Q: What chemical problem does this site pose for a binder?

A: The target is an HTH LytTR-type domain-containing protein from Planococcaceae; LytTR domains are known as bacterial DNA-binding modules. The binder is a nanobody, which grips mainly with its three variable loops, CDR1 to CDR3. The site is mostly strand, with greasy and aromatic side chains set among acidic and basic ones. A binder has to cover the greasy parts, answer the charges with opposite charges or hydrogen bonds, and lie close enough to pair with exposed backbone. Nothing here was measured in a laboratory: the structures are modelled, and every effect is called from a computed judgement of the interface. Whether any of these designs really binds is unknown.

Target sequence: MEQLTASRFLTVRQEEDWKPLRLSAITHVESLHKKTWVYADGEAYSVSHPLKDLERRLPEDFVRIHRSFIVNLLAVERITRDLASNLVMVLVDGSELPVGQSYVAEVKRVLGM

Starting nanobody sequence: QVQLQESGGGLVQAGGSLRLSCAASGSTVSRNNMGWYRQAPGKEREFVAGIASNGIKIYADSVKGRFTISRDNDTVYLQMNSLKPEDTAVYYCAAARGGVSLLEEFIDYWGQGTQVTVSS

This is the structural model for those sequences.
């Protein structure tokens, strides 16, 4: 059973409201300029949690790949290398997220690379 | 090679509006994540607004609701309404390669900057 806890949400603020985002709709999370941005369904939402906290709260499909990125592995279309041989996650929404050097070993382990 | 050229800066009274433009030359940047940073004297350069190659827009909290970023092919615009003296800064256009983040460390191209001064 574990499986799966169904219908889990990450609630974000949008203007004066709260919006529950289904975890399955999230492609990635980014720390950009002291704000945490959650990308889902073609939109970006800011949240008050730092990546460290989200890393602990999000399910195992969400993997920290960089000091600034958490990726939903289910949203990864392919993994490639850039011109400097860094690993890059290419997501279904067109985003390209490089894997930080200190994260490479864990990313390879999680993905069976 | 890509060159970014800002225009539209200037002096404006508080409450006024300006529209900044950033024209790309040399090659197409329509596939780049593009954005605006600004730097006031004595302060660190800070993110203002970004528009991803897939159309997603993000804004710093200090400008959300007042500034609007948009793109028309190889030109990116920043419409700045309800300007405050705190918006006074040099505004820089920035481009990251492809769909890569607009984090400062991933910016491949910077414009020369355009001064915006908001008088009280």

Q: How does the starting design meet the site in its model?

A: Residues are numbered sequentially along each chain. In CDR3, the binder's F106 lies against the target's F69 and P98, L103 against L32, and S101 against F69 while hydrogen-bonding to E30. G99 pairs backbone to backbone with E96, and E105 forms a salt bridge with R67. In CDR2, I56 sits among Y39, G42, E43 and A44, I58 covers L32 and W37, and N54's side chain hydrogen-bonds to the backbone of D93. From the framework, Y37 and F47 rest on H33, and D61 forms a salt bridge with K35. This design is the first current lead.

Q: The first step pairs a CDR1 mutation with a CDR3 one. T28 has no steady contact with the target, and V100 only brushes E96. Categorise T28D/V100W: affinity-enhancing, affinity-reducing, or affinity-neutral.

A: Predicted affinity-reducing, plainly so; the starting design stays the current lead. W100 now covers the target's D82, E96 and P98 and hydrogen-bonds to E96, while N54 loses its bond to D93's backbone. D28 still touches nothing steadily. The contacts do not clearly explain the drop, and neither mutation can be blamed alone.

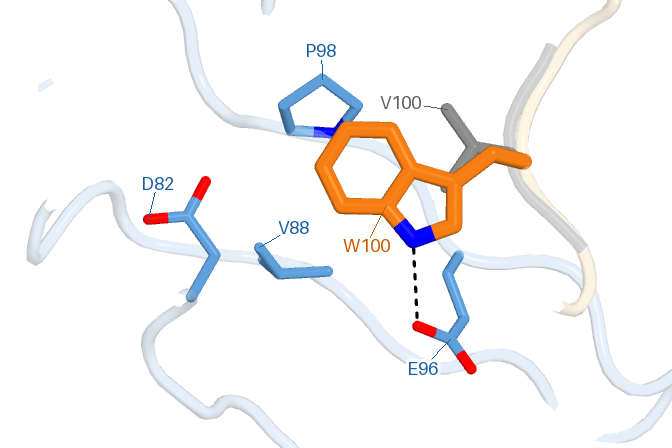
Close-up of V100W near the target's D82, V88, E96 and P98, with the old side chain in gray, the new one in orange and the target's residues in blue. Only one of the repeated predictions is pictured each time, with dashes for its possible hydrogen bonds; the description keeps to bonds found in a majority of the models.

Q: I56 fills the patch made by the target's Y39, G42, E43 and A44, V100 brushes E96, and L103 lies on L32. Would I56L/V100W/L103I hurt how this binder sticks to the target?

A: Yes, it's predicted to hurt, by a large margin, and the current lead is unchanged. The model no longer settles on a trustworthy placement, so no new contacts can be read. All three replacements are still greasy, so loss of polarity or charge is no explanation, and the cause stays open.

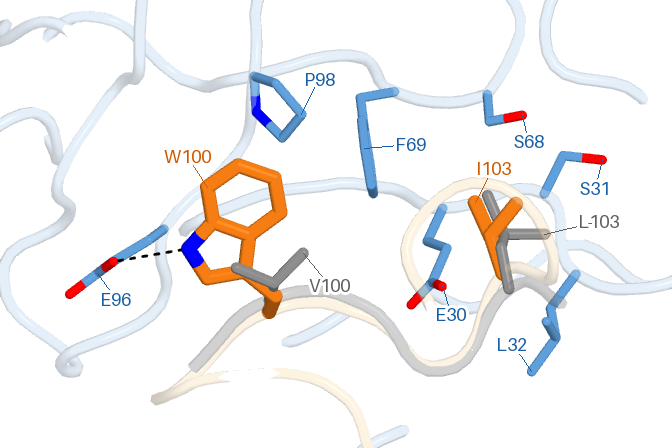
Close-up of L103I and V100W near the target's E30, S31, L32, S68, F69, E96 and P98.

Q: Y59, at the end of CDR2, grazes the target's W37. S101 hydrogen-bonds to E30 and rests on F69, and F106 lies against F69 and P98. How would binding shift if the binder took on Y59W/S101I/F106R?

A: It would likely weaken, and the predicted loss is large; the current lead stays. No dependable arrangement of the complex comes out. One plausible reason is that F106R puts a charged side chain where an aromatic one met greasy neighbours, though the three mutations are not separated.

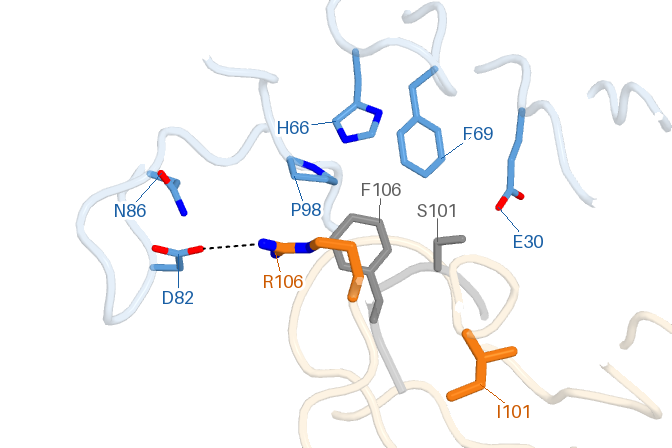
Close-up of F106R and S101I near the target's E30, H66, F69, D82, N86 and P98.

Q: This step repeats two earlier mutations without the third. I56 sits among the target's Y39, G42, E43 and A44, and V100 brushes E96. Categorise I56L/V100W: affinity-enhancing, affinity-reducing, or affinity-neutral.

A: Affinity-reducing, with a large predicted loss, so the starting design remains the current lead. Again the model commits to no placement. L103I is therefore not needed for the failure. V100W kept a readable complex beside T28D, which turns suspicion toward I56L: leucine is as greasy as isoleucine but shaped differently, and that may matter in this patch.

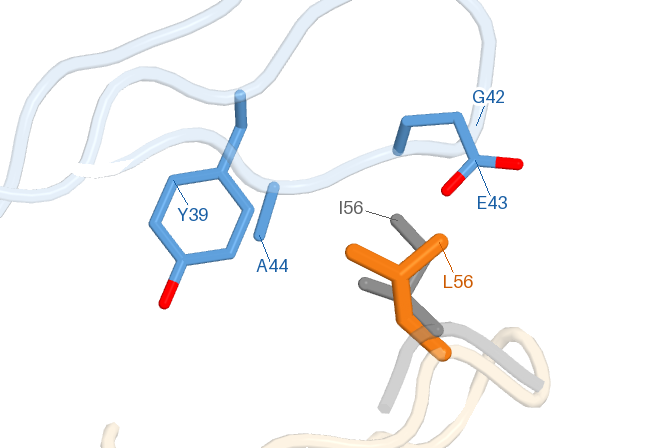
Close-up of I56L near the target's Y39, G42, E43 and A44.

Q: N54's side chain hydrogen-bonds to the backbone of the target's D93, and L103 lies on L32. Would N54Q/L103K hurt how this binder sticks to the target?

A: Yes, a plain loss is predicted, and the current lead holds. Q54 only skims D93 and S95, without the bond. K103 lies along L32 and S68 but comes close to R67, and two positive charges probably repel. I58 picks up Y39 and A44, which does not make up the difference.

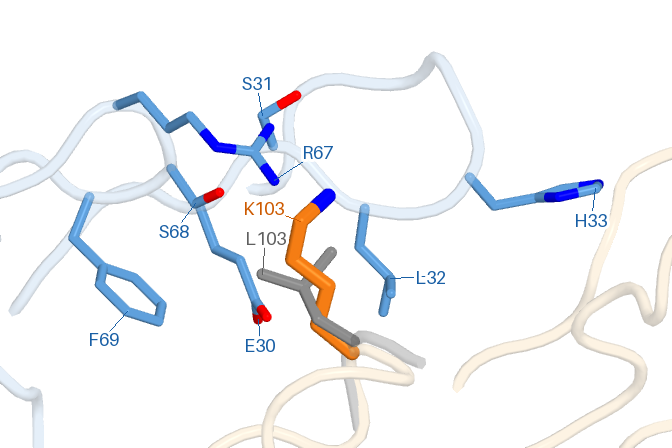
Close-up of L103K near the target's E30, S31, L32, H33, R67, S68 and F69.

Q: Y59 grazes the target's W37, G99 pairs backbone to backbone with E96, and S101 bonds to E30 and rests on F69. How would binding shift if the binder took on Y59M/G99A/S101Y?

A: It would probably weaken, by a large predicted margin, leaving the current lead in place. The model offers no reliable placement. Tyrosine keeps a hydroxyl group at 101 but is far larger than serine, so crowding is a fair guess, with G99A and Y59M also in play.

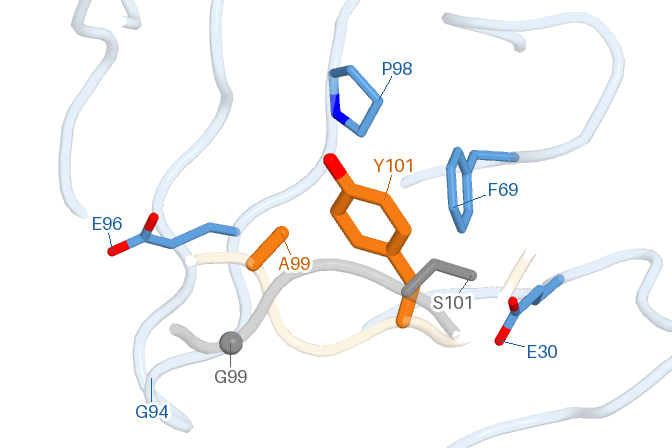
Close-up of S101Y and G99A near the target's E30, F69, G94, E96 and P98.

Q: N54 bonds to the backbone of the target's D93, and S101 bonds to E30 while touching F69. Categorise N54Q/S101V: affinity-enhancing, affinity-reducing, or affinity-neutral.

A: Predicted affinity-reducing, and strongly; the current lead does not move. No placement can be trusted here. N54Q beside L103K still gave a readable complex, so S101V draws more suspicion, without proof. Valine's side chain cannot hydrogen-bond to E30, which is a likely part of the cost.

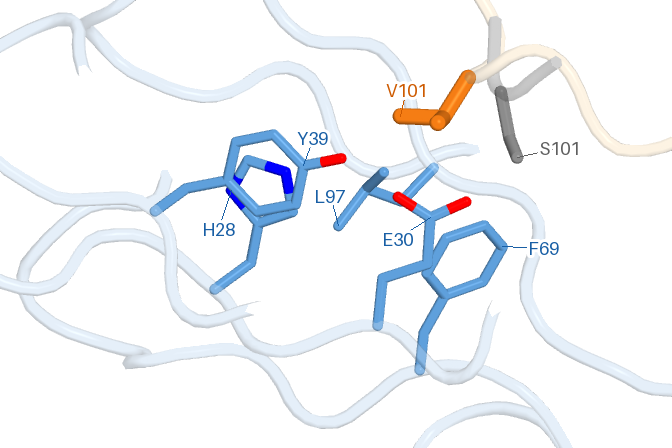
Close-up of S101V near the target's H28, E30, Y39, F69 and L97.

Q: I56 covers the target's Y39, G42, E43 and A44, and L103 lies on L32. Would I56T/L103Y hurt how this binder sticks to the target?

A: Yes, a large loss is expected, and the starting design is still the current lead. The modelled complex falls apart into uncertainty. Threonine is smaller and more polar than isoleucine and probably fills the patch less well, but L103Y changes at the same time and may share the blame.

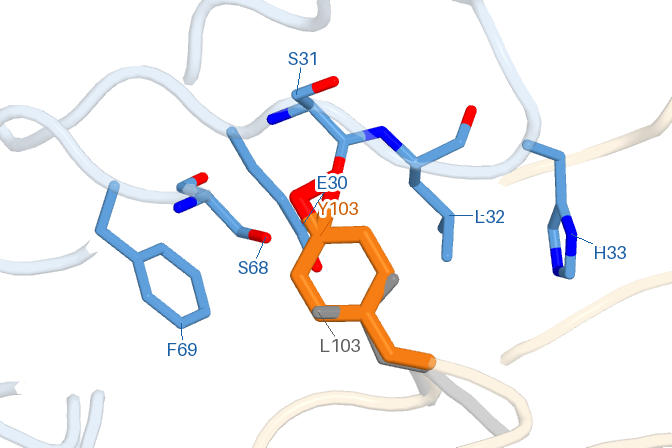
Close-up of L103Y near the target's E30, S31, L32, H33, S68 and F69.

Q: S101 bonds to the target's E30 and touches F69, and F106 lies against F69 and P98. How would binding shift if the binder took on S101Y/F106M?

A: It would likely weaken, with a large predicted drop, and the current lead stands. Once more there is no placement to rely on. Methionine is greasy but not aromatic, so it may be a poorer partner for F69; the bulk of Y101 is an equally open explanation.

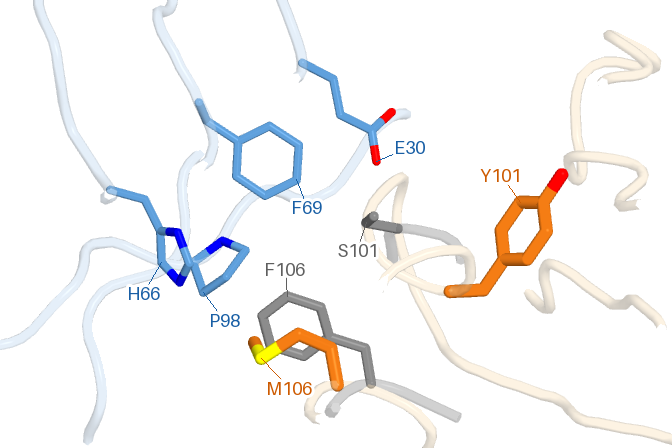
Close-up of S101Y and F106M near the target's E30, H66, F69 and P98.

Q: A96, at the start of CDR3, has no steady contact with the target, and L103 lies on L32. Categorise A96T/L103I: affinity-enhancing, affinity-reducing, or affinity-neutral.

A: Predicted affinity-enhancing, by a plain margin, so A96T/L103I is carried forward as the new current lead. I103 reaches both L32 and F69, and G99's backbone gains a second hydrogen bond to E96. T96 still touches nothing steadily. The wider greasy contact of I103 probably helps, though the pair was not split.

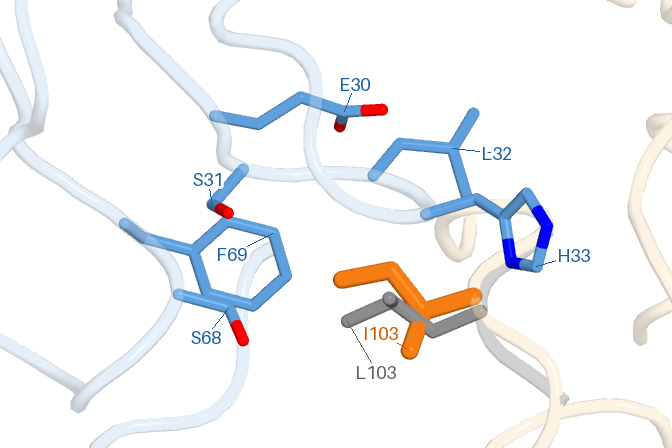
Close-up of L103I near the target's E30, S31, L32, H33, S68 and F69.

Q: On this lead, A52 in CDR2 makes no steady contact, and V100 brushes the target's E96. Would A52T/V100W hurt how this binder sticks to the target?

A: No, it should help, by a plain predicted margin, and both mutations join the current lead. W100 covers V88, E96 and P98 and hydrogen-bonds to E96; T52 has no steady contact. A large aromatic ring probably buries more of this surface than valine does. V100W fared worse in earlier company, so its effect seems to depend on the rest of the binder.

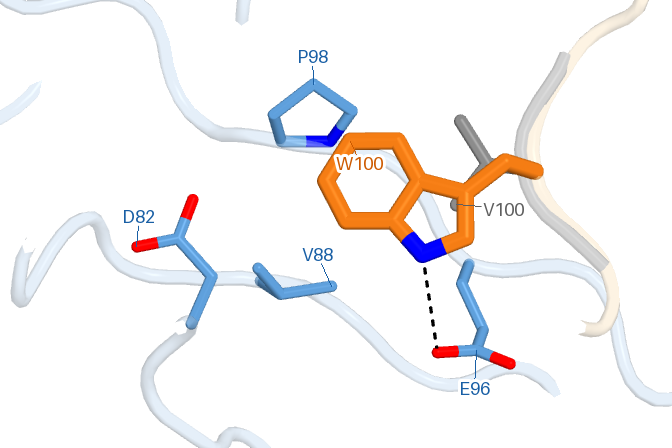
Close-up of V100W near the target's D82, V88, E96 and P98.

Q: In this lead N54 only grazes the target's D93, while G99 makes two backbone hydrogen bonds with E96. How would binding shift if the binder took on N54Y/G99Y?

A: It would probably weaken, with a large predicted loss, and the current lead is kept. The model finds no placement it can stand behind. Glycine has no side chain, so a bulky tyrosine at 99 may crowd the close approach to E96; N54Y cannot be cleared, however.

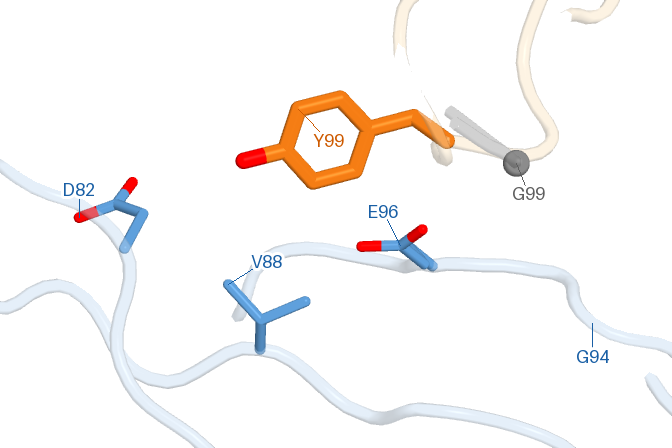
Close-up of G99Y, with the variant laid onto the earlier design's pose, near the target's D82, V88, G94 and E96.

Q: Y59 grazes the target's W37, W100 covers V88, E96 and P98 with a hydrogen bond to E96, and L102 only grazes L32. Categorise Y59L/W100F/L102F: affinity-enhancing, affinity-reducing, or affinity-neutral.

A: Affinity-enhancing, by a plain predicted margin; all three mutations enter the current lead. F100 keeps the contacts with V88, E96 and P98 but not the hydrogen bond. F102 now lies firmly on L32, F47 gives up a contact there, and L59 touches W37 as lightly as before. The added aromatic surface at 102 is a likely contributor, not an isolated one.

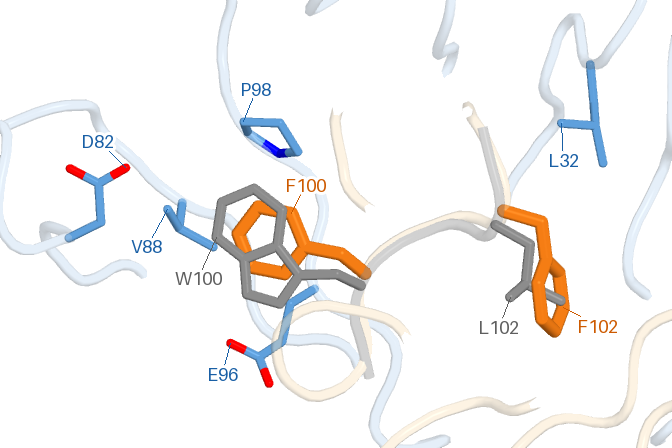
Close-up of W100F and L102F near the target's L32, D82, V88, E96 and P98.

Q: L59 grazes the target's W37, G98 grazes E96, and S101 bonds to E30 and rests on F69. Would L59I/G98E/S101L hurt how this binder sticks to the target?

A: Yes, and the predicted damage is large, so the current lead stays. No placement is dependable. G98E brings a negative charge toward the negative E96, which probably repels it, while S101L may add its own cost.

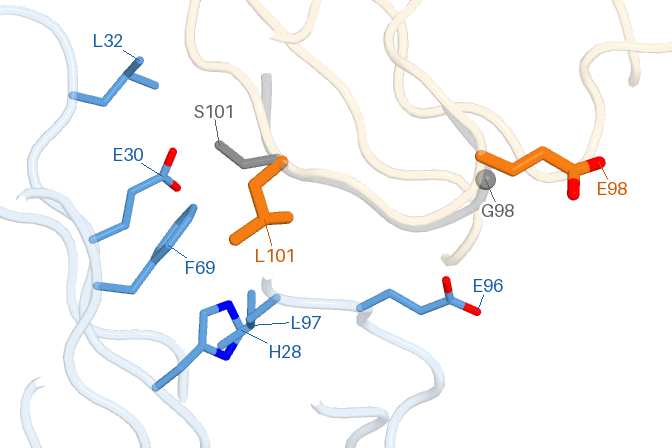
Close-up of S101L and G98E near the target's H28, E30, L32, F69, E96 and L97.

Q: N54 again bonds to the backbone of the target's D93 in this lead, and F100 covers V88, E96 and P98. How would binding shift if the binder took on N54K/F100Q?

A: It would likely weaken, by a large predicted margin, and the current lead is retained. K54 only skims D93, and Q100 only skims E96. G99 loses its added backbone bond to E96, and F102 comes off L32. Polar glutamine probably makes a poor substitute for an aromatic ring beside V88 and P98.

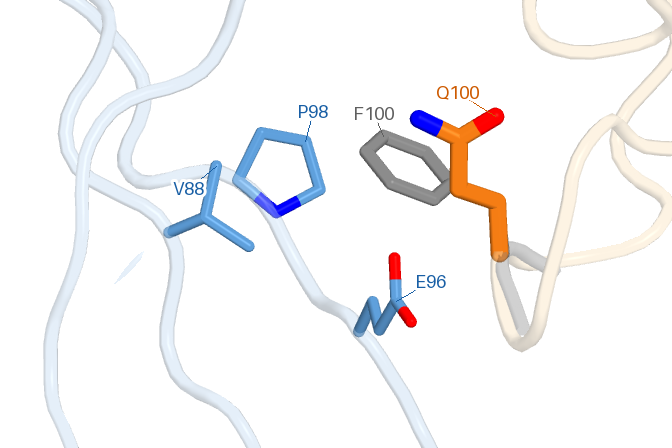
Close-up of F100Q near the target's V88, E96 and P98.

Q: I56 sits among the target's Y39, G42, E43 and A44, and F100 covers V88, E96 and P98. Categorise I56D/F100L: affinity-enhancing, affinity-reducing, or affinity-neutral.

A: Predicted affinity-reducing, with a large loss; the current lead is untouched. The complex has no trustworthy placement. Aspartate would put a negative charge near E43 in a patch that isoleucine fills with grease, a likely clash of chemistry, though F100L also changes a contact residue.

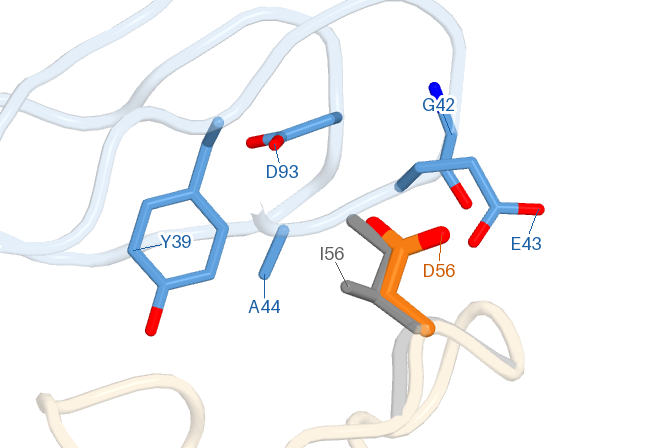
Close-up of I56D, with the variant laid onto the earlier design's pose, near the target's Y39, G42, E43, A44 and D93.

Q: S101 bonds to the target's E30 and rests on F69, F102 lies on L32, and I103 covers L32 and F69. Would S101P/F102L/I103D hurt how this binder sticks to the target?

A: Yes, a large loss is predicted, and the current lead remains. P101 still rests on F69 but has no bond to E30, L102 merely grazes E30 and L32, and D103 keeps L32 but not F69. The charged, smaller aspartate probably suits this greasy spot badly; the three losses cannot be weighed separately.

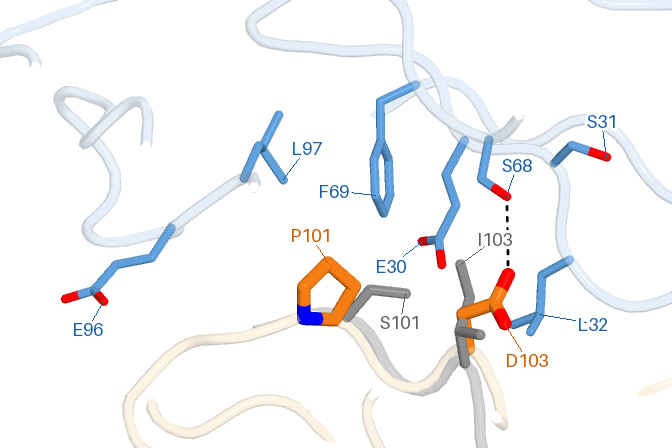
Close-up of S101P and I103D near the target's E30, S31, L32, S68, F69, E96 and L97.

Q: G99 makes two backbone hydrogen bonds with the target's E96, and F106 lies against F69 and P98. How would binding shift if the binder took on G99N/F106N?

A: It would probably weaken, again by a large predicted margin, so the current lead carries on. The model has no firm placement to show. Asparagine at 106 is polar and lacks the ring that met F69 and P98, a likely cost, while G99N may interfere as well.

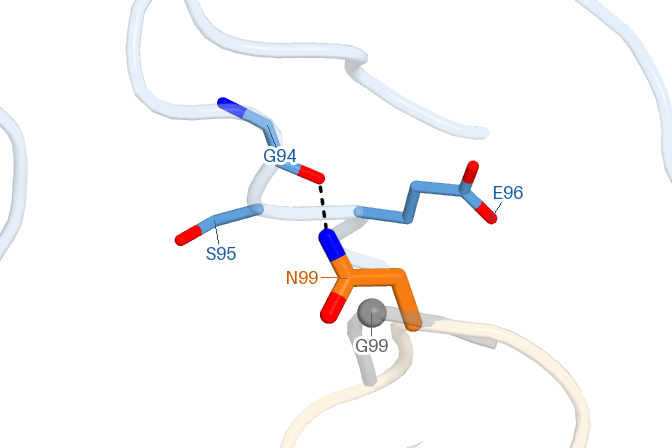
Close-up of G99N near the target's G94, S95 and E96.

Q: G99 holds the target's E96 through two backbone bonds, and I103 covers L32 and F69. Categorise G99Y/I103M: affinity-enhancing, affinity-reducing, or affinity-neutral.

A: Affinity-reducing, with a large predicted loss, and the current lead is kept. Y99 hydrogen-bonds to D82 and lies on P98, but both bonds with E96 are gone. F100 leaves V88, E96 and P98 for H28, Y39 and S95, and M103 keeps only L32. Y99's bulk probably displaces F100.

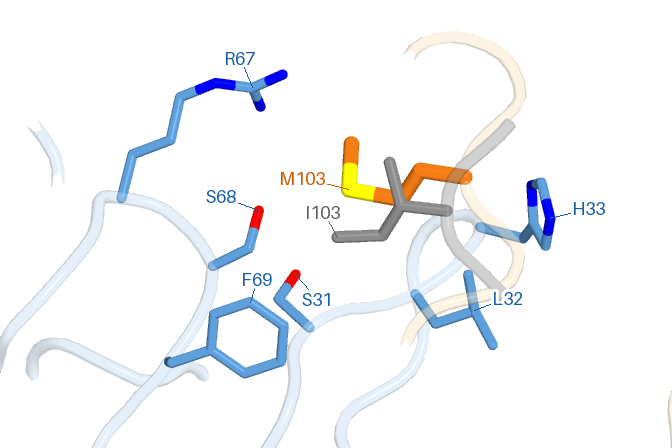
Close-up of I103M near the target's S31, L32, H33, R67, S68 and F69.

Q: Which design is the overall best, and how does it differ from the start?

A: It is the lead that carries A52T, Y59L, A96T, V100F, L102F and L103I. It is predicted to bind far better than the starting design, and its modelled interface is a confident one.

Final nanobody sequence: QVQLQESGGGLVQAGGSLRLSCAASGSTVSRNNMGWYRQAPGKEREFVAGITSNGIKILADSVKGRFTISRDNDTVYLQMNSLKPEDTAVYYCAATRGGFSFIEEFIDYWGQGTQVTVSS

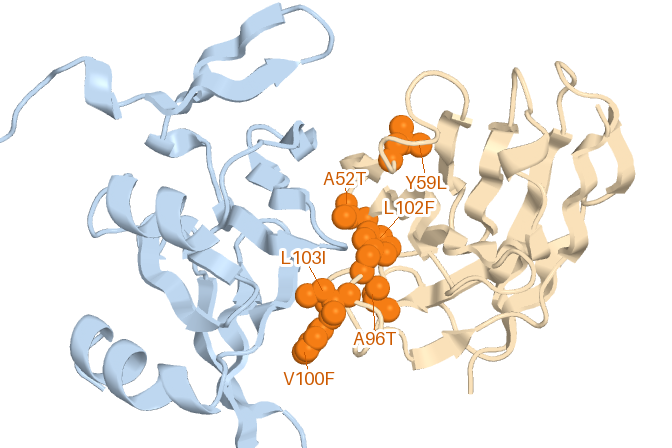
The whole final complex, with the target in pale blue, the binder in pale orange, and the side chains that differ from the start as orange spheres.

Q: What does this target want from a binder?

A: The predictions favor a greasy, partly aromatic CDR3. Position 100 does best with an aromatic ring over the target's V88, E96 and P98: tryptophan and then phenylalanine appear in improved leads, although tryptophan also appears in failures. Phenylalanine at 102 suits L32, and isoleucine at 103 suits L32 and F69, while lysine, aspartate, tyrosine and methionine at 103 all came with losses. Phenylalanine at 106 is best kept against F69 and P98.

Two small residues seem to matter as much. Serine at 101 bonds to E30 beside F69, and every replacement tried, whether larger, greasier or proline, came with a large predicted loss. Glycine at 99 lets the backbone pair with E96, and alanine, asparagine and tyrosine all fared badly there. In CDR2, isoleucine at 56 fits the patch around Y39 and A44 better than the leucine, threonine or aspartate tried, and asparagine at 54 is the safest choice near D93.

What to avoid, then, is added negative charge near E43 or E96, positive charge near R67, and bulk at 99 or 101. These lessons keep some doubt, because every step joined at least two mutations. The salt bridges from D61 to K35 and from E105 to R67, and the contacts of Y37, F47 and I58, were never altered directly; keeping them is sensible but untested.